Engineer: The target is the ATP-dependent helicase HrpB from Actinomycetes, possibly just one domain: MIRTDALDQLPVRTAVPALERALDDRGVAVLCAPPGTGKTTLVPLVLAGLAGGGPVRRVVVAEPRRIAARAAARRMAWLIGEQAGGRVGFTVRGERVVGPRTVVEVVTTGVLLQRLQRDQELAGVDAVIIDECHERHLDADTVAAFLLGVREAIRPDLRLVAASATTDAEGWARLLGDAPVVAAQGVSHPVEVVWPRPPGRCGRRTGCGSIRRC

The starting design is a 65-residue minibinder: MEFLFGLVEVMKNITPEGLRRLFEVLREFLGRFADLDEDENAADVEFRRFRDSDEFLDAFRRAMR

Backbone model:
Amino acid sequence: MIRTDALDQLPVRTAVPALERALDDRGVAVLCAPPGTGKTTLVPLVLAGLAGGGPVRRVVVAEPRRIAARAAARRMAWLIGEQAGGRVGFTVRGERVVGPRTVVEVVTTGVLLQRLQRDQELAGVDAVIIDECHERHLDADTVAAFLLGVREAIRPDLRLVAASATTDAEGWARLLGDAPVVAAQGVSHPVEVVWPRPPGRCGRRTGCGSIRRC
Amino acid sequence: MEFLFGLVEVMKNITPEGLRRLFEVLREFLGRFADLDEDENAADVEFRRFRDSDEFLDAFRRAMR
């Protein structure tokens, strides 16, 4: 039983259309969303077609820590009325909970890096989300660079999202080739898309990508 | 982020063959740390130390020549 009410109340939901447009247009995006908005749960489910009306995609989510990967996978599975190992699973060092129906797989960044060296195409993967990119882990940096190489050389169709809870979105946007920054706010602020253009920002003081400056 | 922008610069206009070479370099580095990785944090610490010597980025640059 999918928990539609819980999904509909996640604040990041309002940023989903802008994120999908950025990915359709550029294949890459930076997502800035405060903690607790649902960026680590709703967004992978939407991109995989498990929430909302979007196409079915195989989505890999990279988390910096084992406990975060397990927690995200279990929460996502719960939101769709399952336990981990169905359509949402996880792989961390020493533990793999996936099944033949798994379309969202949460991994640690180290596991993803090792997978890339064994399968450079990431065959069958349609999108990768690098979560918590503001934490500046070397594995995440290396994974991001190699994914850009994979997109350049072999898989231009591979979608890439860098997700951050803090203000370092513009560095990541430049890294991703001036990728669009999609900002989700708490319940009191509107969603803003910042395309890599000089004008059009109405500055803002909140974390990633807000255009309203204070 | 200097290391990351340097590596991304290597990835610009990369061919499939060039990318394969870069993955071979990466595999060599990860193999150097495989016996140390009892958990993710140990491997990450060793990887960070190697990065600070510039040897890592230079190896990727050499692979592209």

How does it sit?

Analyst: Its first two helices lay mostly hydrophobic side chains across a helical target surface that includes Leu113, Ala145, Phe146 and Leu175. Its third helix reaches the target's Thr142 and Phe146. Every structure and binding verdict here is computed rather than measured.

Engineer: The first candidate changes the binder's valine 8 to phenylalanine and phenylalanine 47 to tyrosine. Val8, in helix 1, touches target Ala145, Leu148 and Leu175; Phe47, in helix 3, touches Thr142. True or false: these substitutions would favor binding.

Analyst: False; predicted binding is about the same, so the start remains the current lead. Phe8 adds target Ala144 and Tyr47 moves to Leu138, but a hydrogen bond to Glu152 disappears. Gains and losses may cancel.

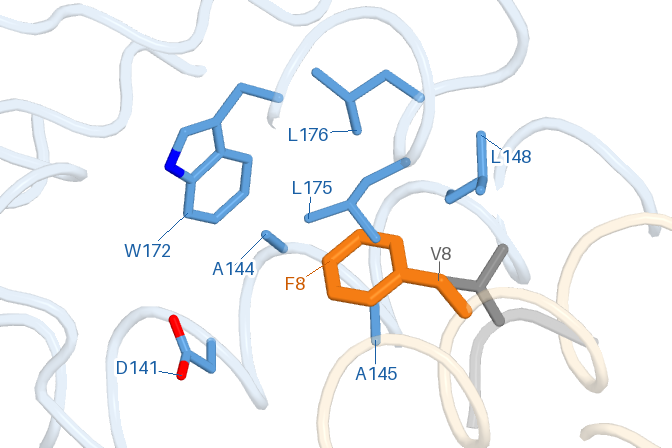
Valine 8 to phenylalanine near target Ala145, Leu148 and Leu175, with the old side chain gray, the new orange and target residues blue. The close-ups each come from a single predicted structure, whose polar contacts are dashed; the text follows the consensus of the predictions, so the two can differ.

Engineer: The binder's first residue rests on target Arg136. Is binding better after methionine 1 to tyrosine, or not?

Analyst: Not. It's predicted to be worse. Tyr1 keeps Arg136 and adds Gly171, so the contacts don't explain the decline.

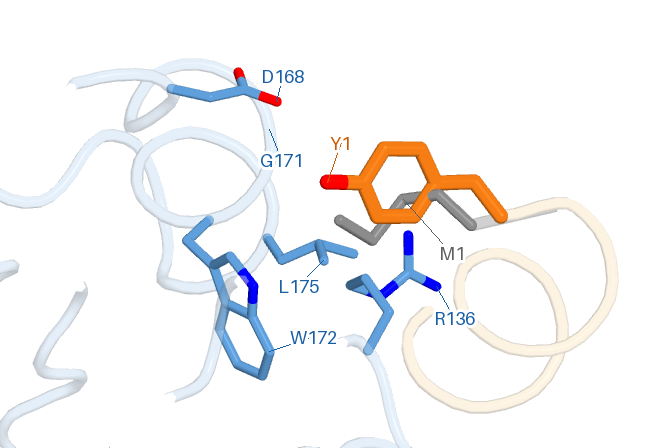
Methionine 1 to tyrosine near target Arg136 and Gly171.

Engineer: In helix 2, Arg20 grazes target Gln120 and Arg27 lies against Gln117. How would binding shift with arginine 20 to methionine and arginine 27 to glycine?

Analyst: It's expected to weaken. Met20 has no lasting contact, Gly27 only brushes Gln117, and helix 1 loses some packing on the target. Glycine may destabilize helix 2, though either substitution could be responsible.

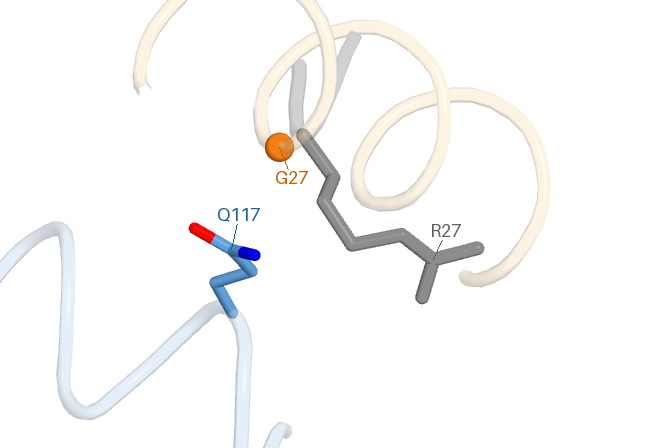
Arginine 27 to glycine beside target Gln117.

Engineer: Phe3, in helix 1, touches target Leu138, and the backbone of loop residue Asn13 hydrogen-bonds to target Glu152. With phenylalanine 3 to methionine and asparagine 13 to glycine, does the binder hold on more tightly?

Analyst: Seemingly yes, in the prediction, and this becomes the current lead. Met3 makes no stable contact, while Gly13 keeps the backbone bond. The binder's Glu38 gains a hydrogen bond to target Thr108, and its Asp39 a salt bridge to Arg66. Glycine may ease the turn, but neither substitution is isolated.

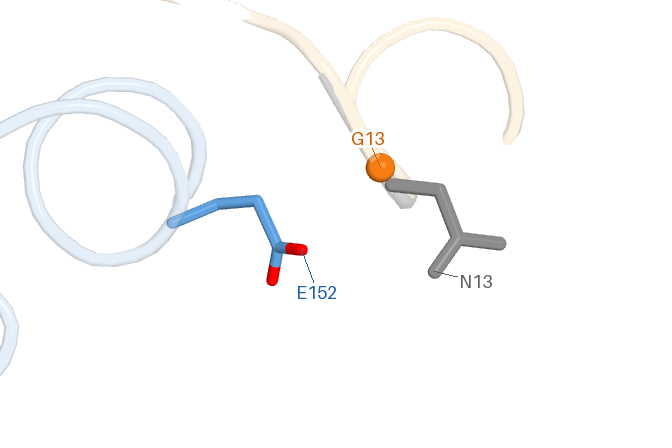
Asparagine 13 to glycine beside target Glu152.

Engineer: Leu4, in helix 1, touches target Asp141 and Leu175. Asp37, in helix 2, forms a salt bridge with target Arg66 and touches Arg93. How do leucine 4 to isoleucine and aspartate 37 to alanine alter recognition?

Analyst: Predicted recognition is essentially unchanged, so the lead stays. Ile4 keeps both partners, while Ala37 gives up the salt bridge, which suggests it contributes little.

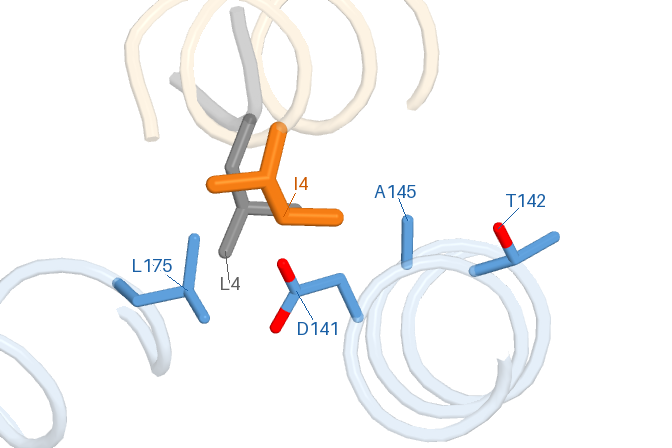
Leucine 4 to isoleucine near target Asp141 and Leu175.

Engineer: In helix 3, Arg48 hydrogen-bonds to the backbone of target Arg136, and Phe60 touches Phe146. True or false: arginine 48 to lysine with phenylalanine 60 to methionine would favor binding.

Analyst: False; modelled binding hardly moves. Lys48 trades the bond for contact with target Leu138, and Met60 still covers Phe146, apparently an adequate hydrophobic stand-in.

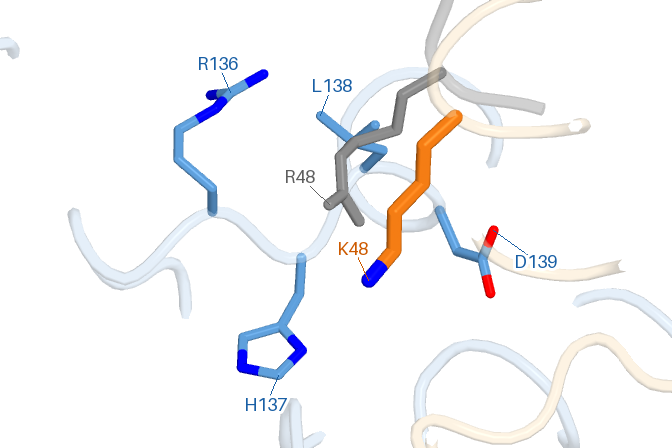
Arginine 48 to lysine near target Arg136 and Leu138.

Engineer: Loop residue Glu40 skims target His137, and Phe60 sits on target Phe146. Is binding better after glutamate 40 to lysine and phenylalanine 60 to aspartate, or not?

Analyst: Not. It's predicted to be far worse. Neither new residue holds a contact, and helix 2 loses packing on target Val150, Ala153 and Ile154. I suspect the charge beside hydrophobic Phe146, although Lys40 may contribute.

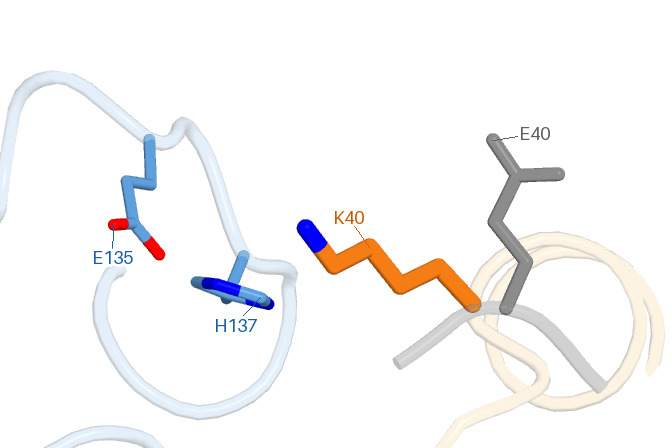
Glutamate 40 to lysine near target Glu135 and His137, with the old binder laid onto the new pose.

Engineer: Asp39, ending helix 2, has its salt bridge to target Arg66, and Glu40 skims His137. How would binding shift with aspartate 39 to asparagine and glutamate 40 to aspartate?

Analyst: It probably wouldn't, by the prediction. Asn39 only grazes Arg66 and Asp40 has no regular partner, so these polar contacts look dispensable.

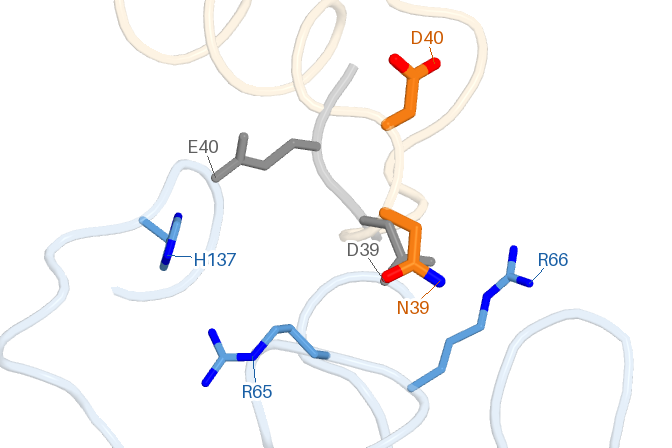
Aspartate 39 to asparagine and glutamate 40 to aspartate near target Arg66 and His137.

Engineer: Leu7, in helix 1, lies on target Ala145 and Phe146, while Glu40 is again just brushing His137. Do leucine 7 to glutamate and glutamate 40 to proline tighten the hold?

Analyst: Seemingly not; the modelled grip loosens. The binder shifts and Glu7 loses both contacts, while Pro40 still brushes His137. A charge probably suits that nonpolar patch poorly, though proline could also matter.

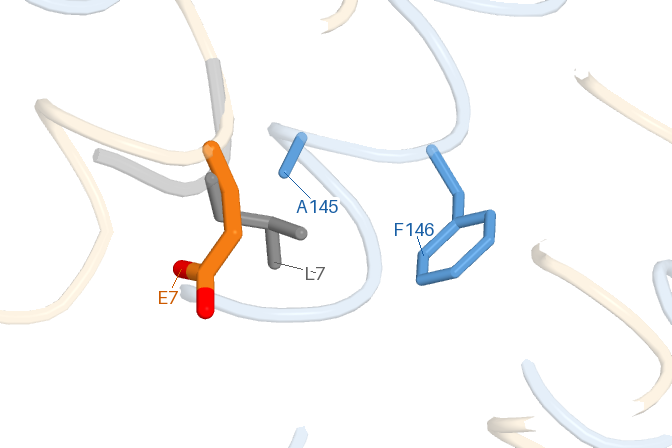
Leucine 7 to glutamate near target Ala145 and Phe146.

Engineer: The lead's Met3 has no consistent target partner. How does methionine 3 to tyrosine alter recognition?

Analyst: Predicted recognition improves, making this the current lead. Tyr3 packs against target Leu138, Asp141 and Thr142 and hydrogen-bonds to Thr142. A ring with a hydroxyl seems to suit this partly polar spot, even though the binder's bonds from Glu38 to Thr108 and Asp39 to Arg66 go.

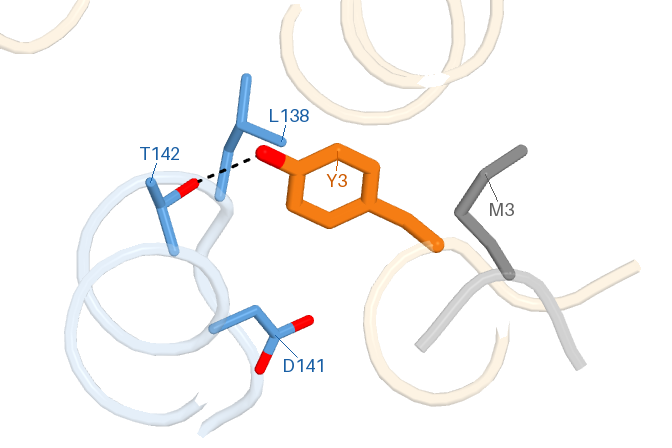
Methionine 3 to tyrosine near target Leu138, Asp141 and Thr142.

Engineer: Leu7 now touches target Thr142, Ala145 and Phe146; Asp35, in helix 2, has no lasting contact. True or false: leucine 7 to arginine with aspartate 35 to glutamine would favor binding.

Analyst: False; it would strongly disfavor predicted binding. The binder moves, Arg7 finds no stable partner, and Tyr3 loses target Leu138 and Thr142. Gln35 merely grazes Arg93. Both charges at position 7 accompany a displaced binder, suggesting that it needs a nonpolar residue.

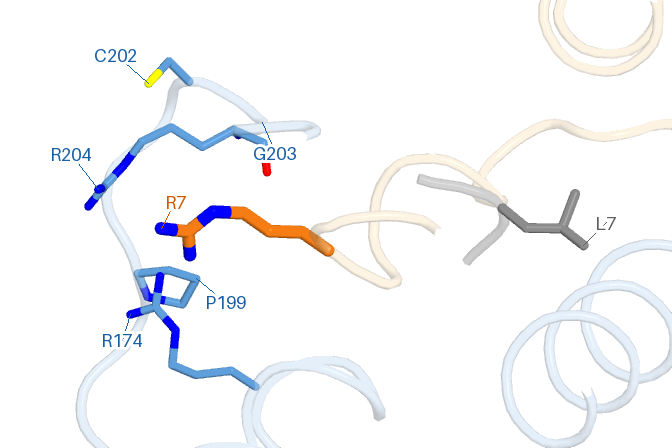
Leucine 7 to arginine with target Arg174, Pro199 and Arg204, the old binder laid onto the new pose.

Engineer: Leu30, in helix 2, touches target Leu113, Gln114 and Gln117; Asp52, in helix 3, just reaches Leu138. Is binding better after leucine 30 to methionine and aspartate 52 to leucine, or not?

Analyst: Better, yes, as computed, and this is now the current lead. Met30 keeps Leu113 and Gln114, Leu52 settles against Leu138, and the binder's Phe56 gains target Phe146. Replacing a charge beside a leucine plausibly helps, but the credit can't be divided.

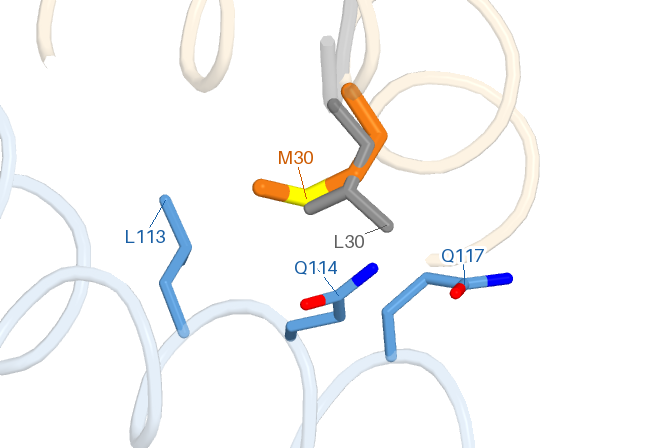
Leucine 30 to methionine near target Leu113, Gln114 and Gln117.

Engineer: Leu7 rests on target Ala145, and Phe33, in helix 2, spans target Leu113, Leu138 and Thr142. How would binding shift with leucine 7 to isoleucine and phenylalanine 33 to isoleucine?

Analyst: It's predicted to weaken greatly. Ile7 keeps Ala145, but Ile33 only skims Leu138 and Asp139. The smaller side chain may leave a gap.

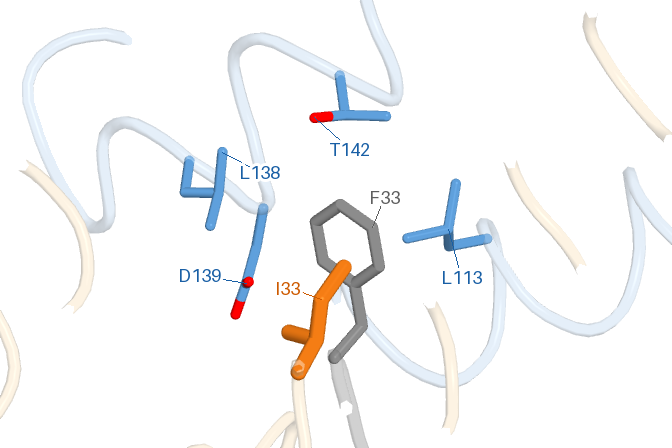
Phenylalanine 33 to isoleucine, in the double substitution, near target Leu113, Leu138 and Thr142.

Engineer: With phenylalanine 33 to isoleucine alone, at those same target contacts, does the binder hold on more tightly?

Analyst: Seemingly not; its predicted grip loosens, though less severely. Ile33 touches target Leu113 and Asp139 but misses Leu138 and Thr142. So the ring appears to matter, and Ile7 probably added to the pair's cost, perhaps because branching near the backbone suits a helix less well.

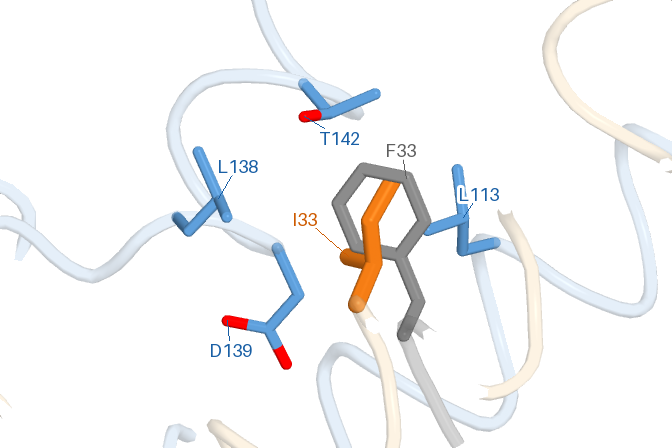
Phenylalanine 33 to isoleucine alone, near target Leu113, Leu138, Asp139 and Thr142.

Engineer: Arg49, in helix 3, lies against target Leu138. How does arginine 49 to lysine alter recognition?

Analyst: Predicted recognition worsens. Lys49 hardly reaches Leu138, and the binder's Phe56 moves from target Phe146 to Leu138. With the charge conserved, arginine's reach and flat tip may be what counts.

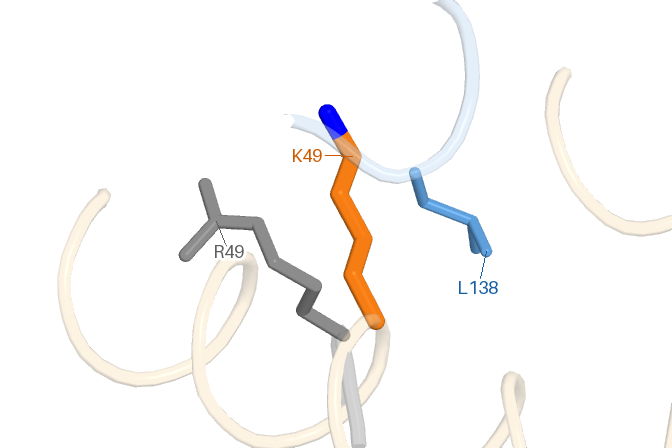
Arginine 49 to lysine beside target Leu138.

Engineer: Loop residue Ile14 touches target Gly149 and Glu152, and Asp37 sits near the like-charged target Asp139. True or false: isoleucine 14 to arginine with aspartate 37 to arginine would favor binding.

Analyst: False; it would disfavor modelled binding. Arg14 only brushes target Ala153, and Arg37 swaps one like-charged neighbor for another, target Arg93. Lost packing, repulsion or both could explain it.

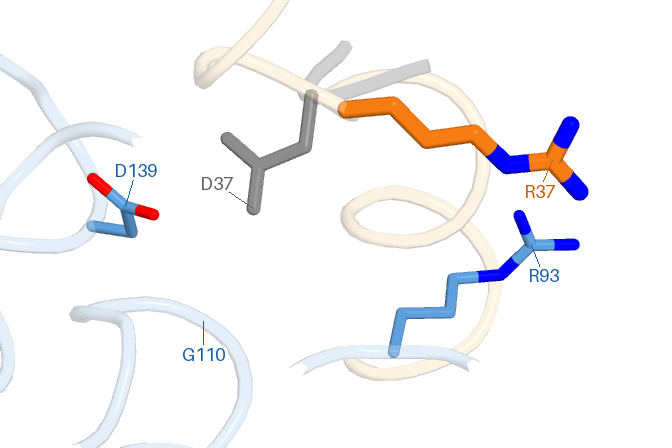
Aspartate 37 to arginine near target Arg93 and Asp139.

Engineer: Which design comes out best?

Analyst: The one carrying Tyr3, Gly13, Met30 and Leu52, with a confidently modelled interface and far better predicted binding than the start: MEYLFGLVEVMKGITPEGLRRLFEVLREFMGRFADLDEDENAADVEFRRFRLSDEFLDAFRRAMR

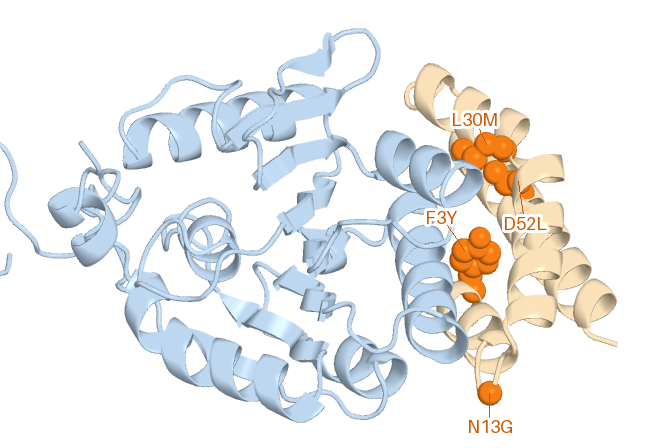
The final complex, target pale blue and binder pale orange, with side chains that differ from the start as orange spheres.

Engineer: So what does this target want?

Analyst: The predictions favor broad hydrophobic coverage. The binder's Leu4, Leu7, Val8 and Met11 cover the target's Ala145 and Leu175 patch, while Ile14, Leu19, Phe23 and Leu26 extend across Gly149, Val150 and Phe146. Around target Leu138 and Thr142, they favor a hydrogen-bonding tyrosine at binder position 3, phenylalanine over isoleucine at 33, and arginine over lysine at 49. Gly13, Met30 and Leu52 belong too, though each arrives with another substitution.

Salt bridges to target Arg66 look optional. The predictions argue against tyrosine at binder position 1 and, on evidence from paired substitutions, against glycine at 27, isoleucine at 7, and charges at 7, 14 or 60, where nonpolar side chains meet the target.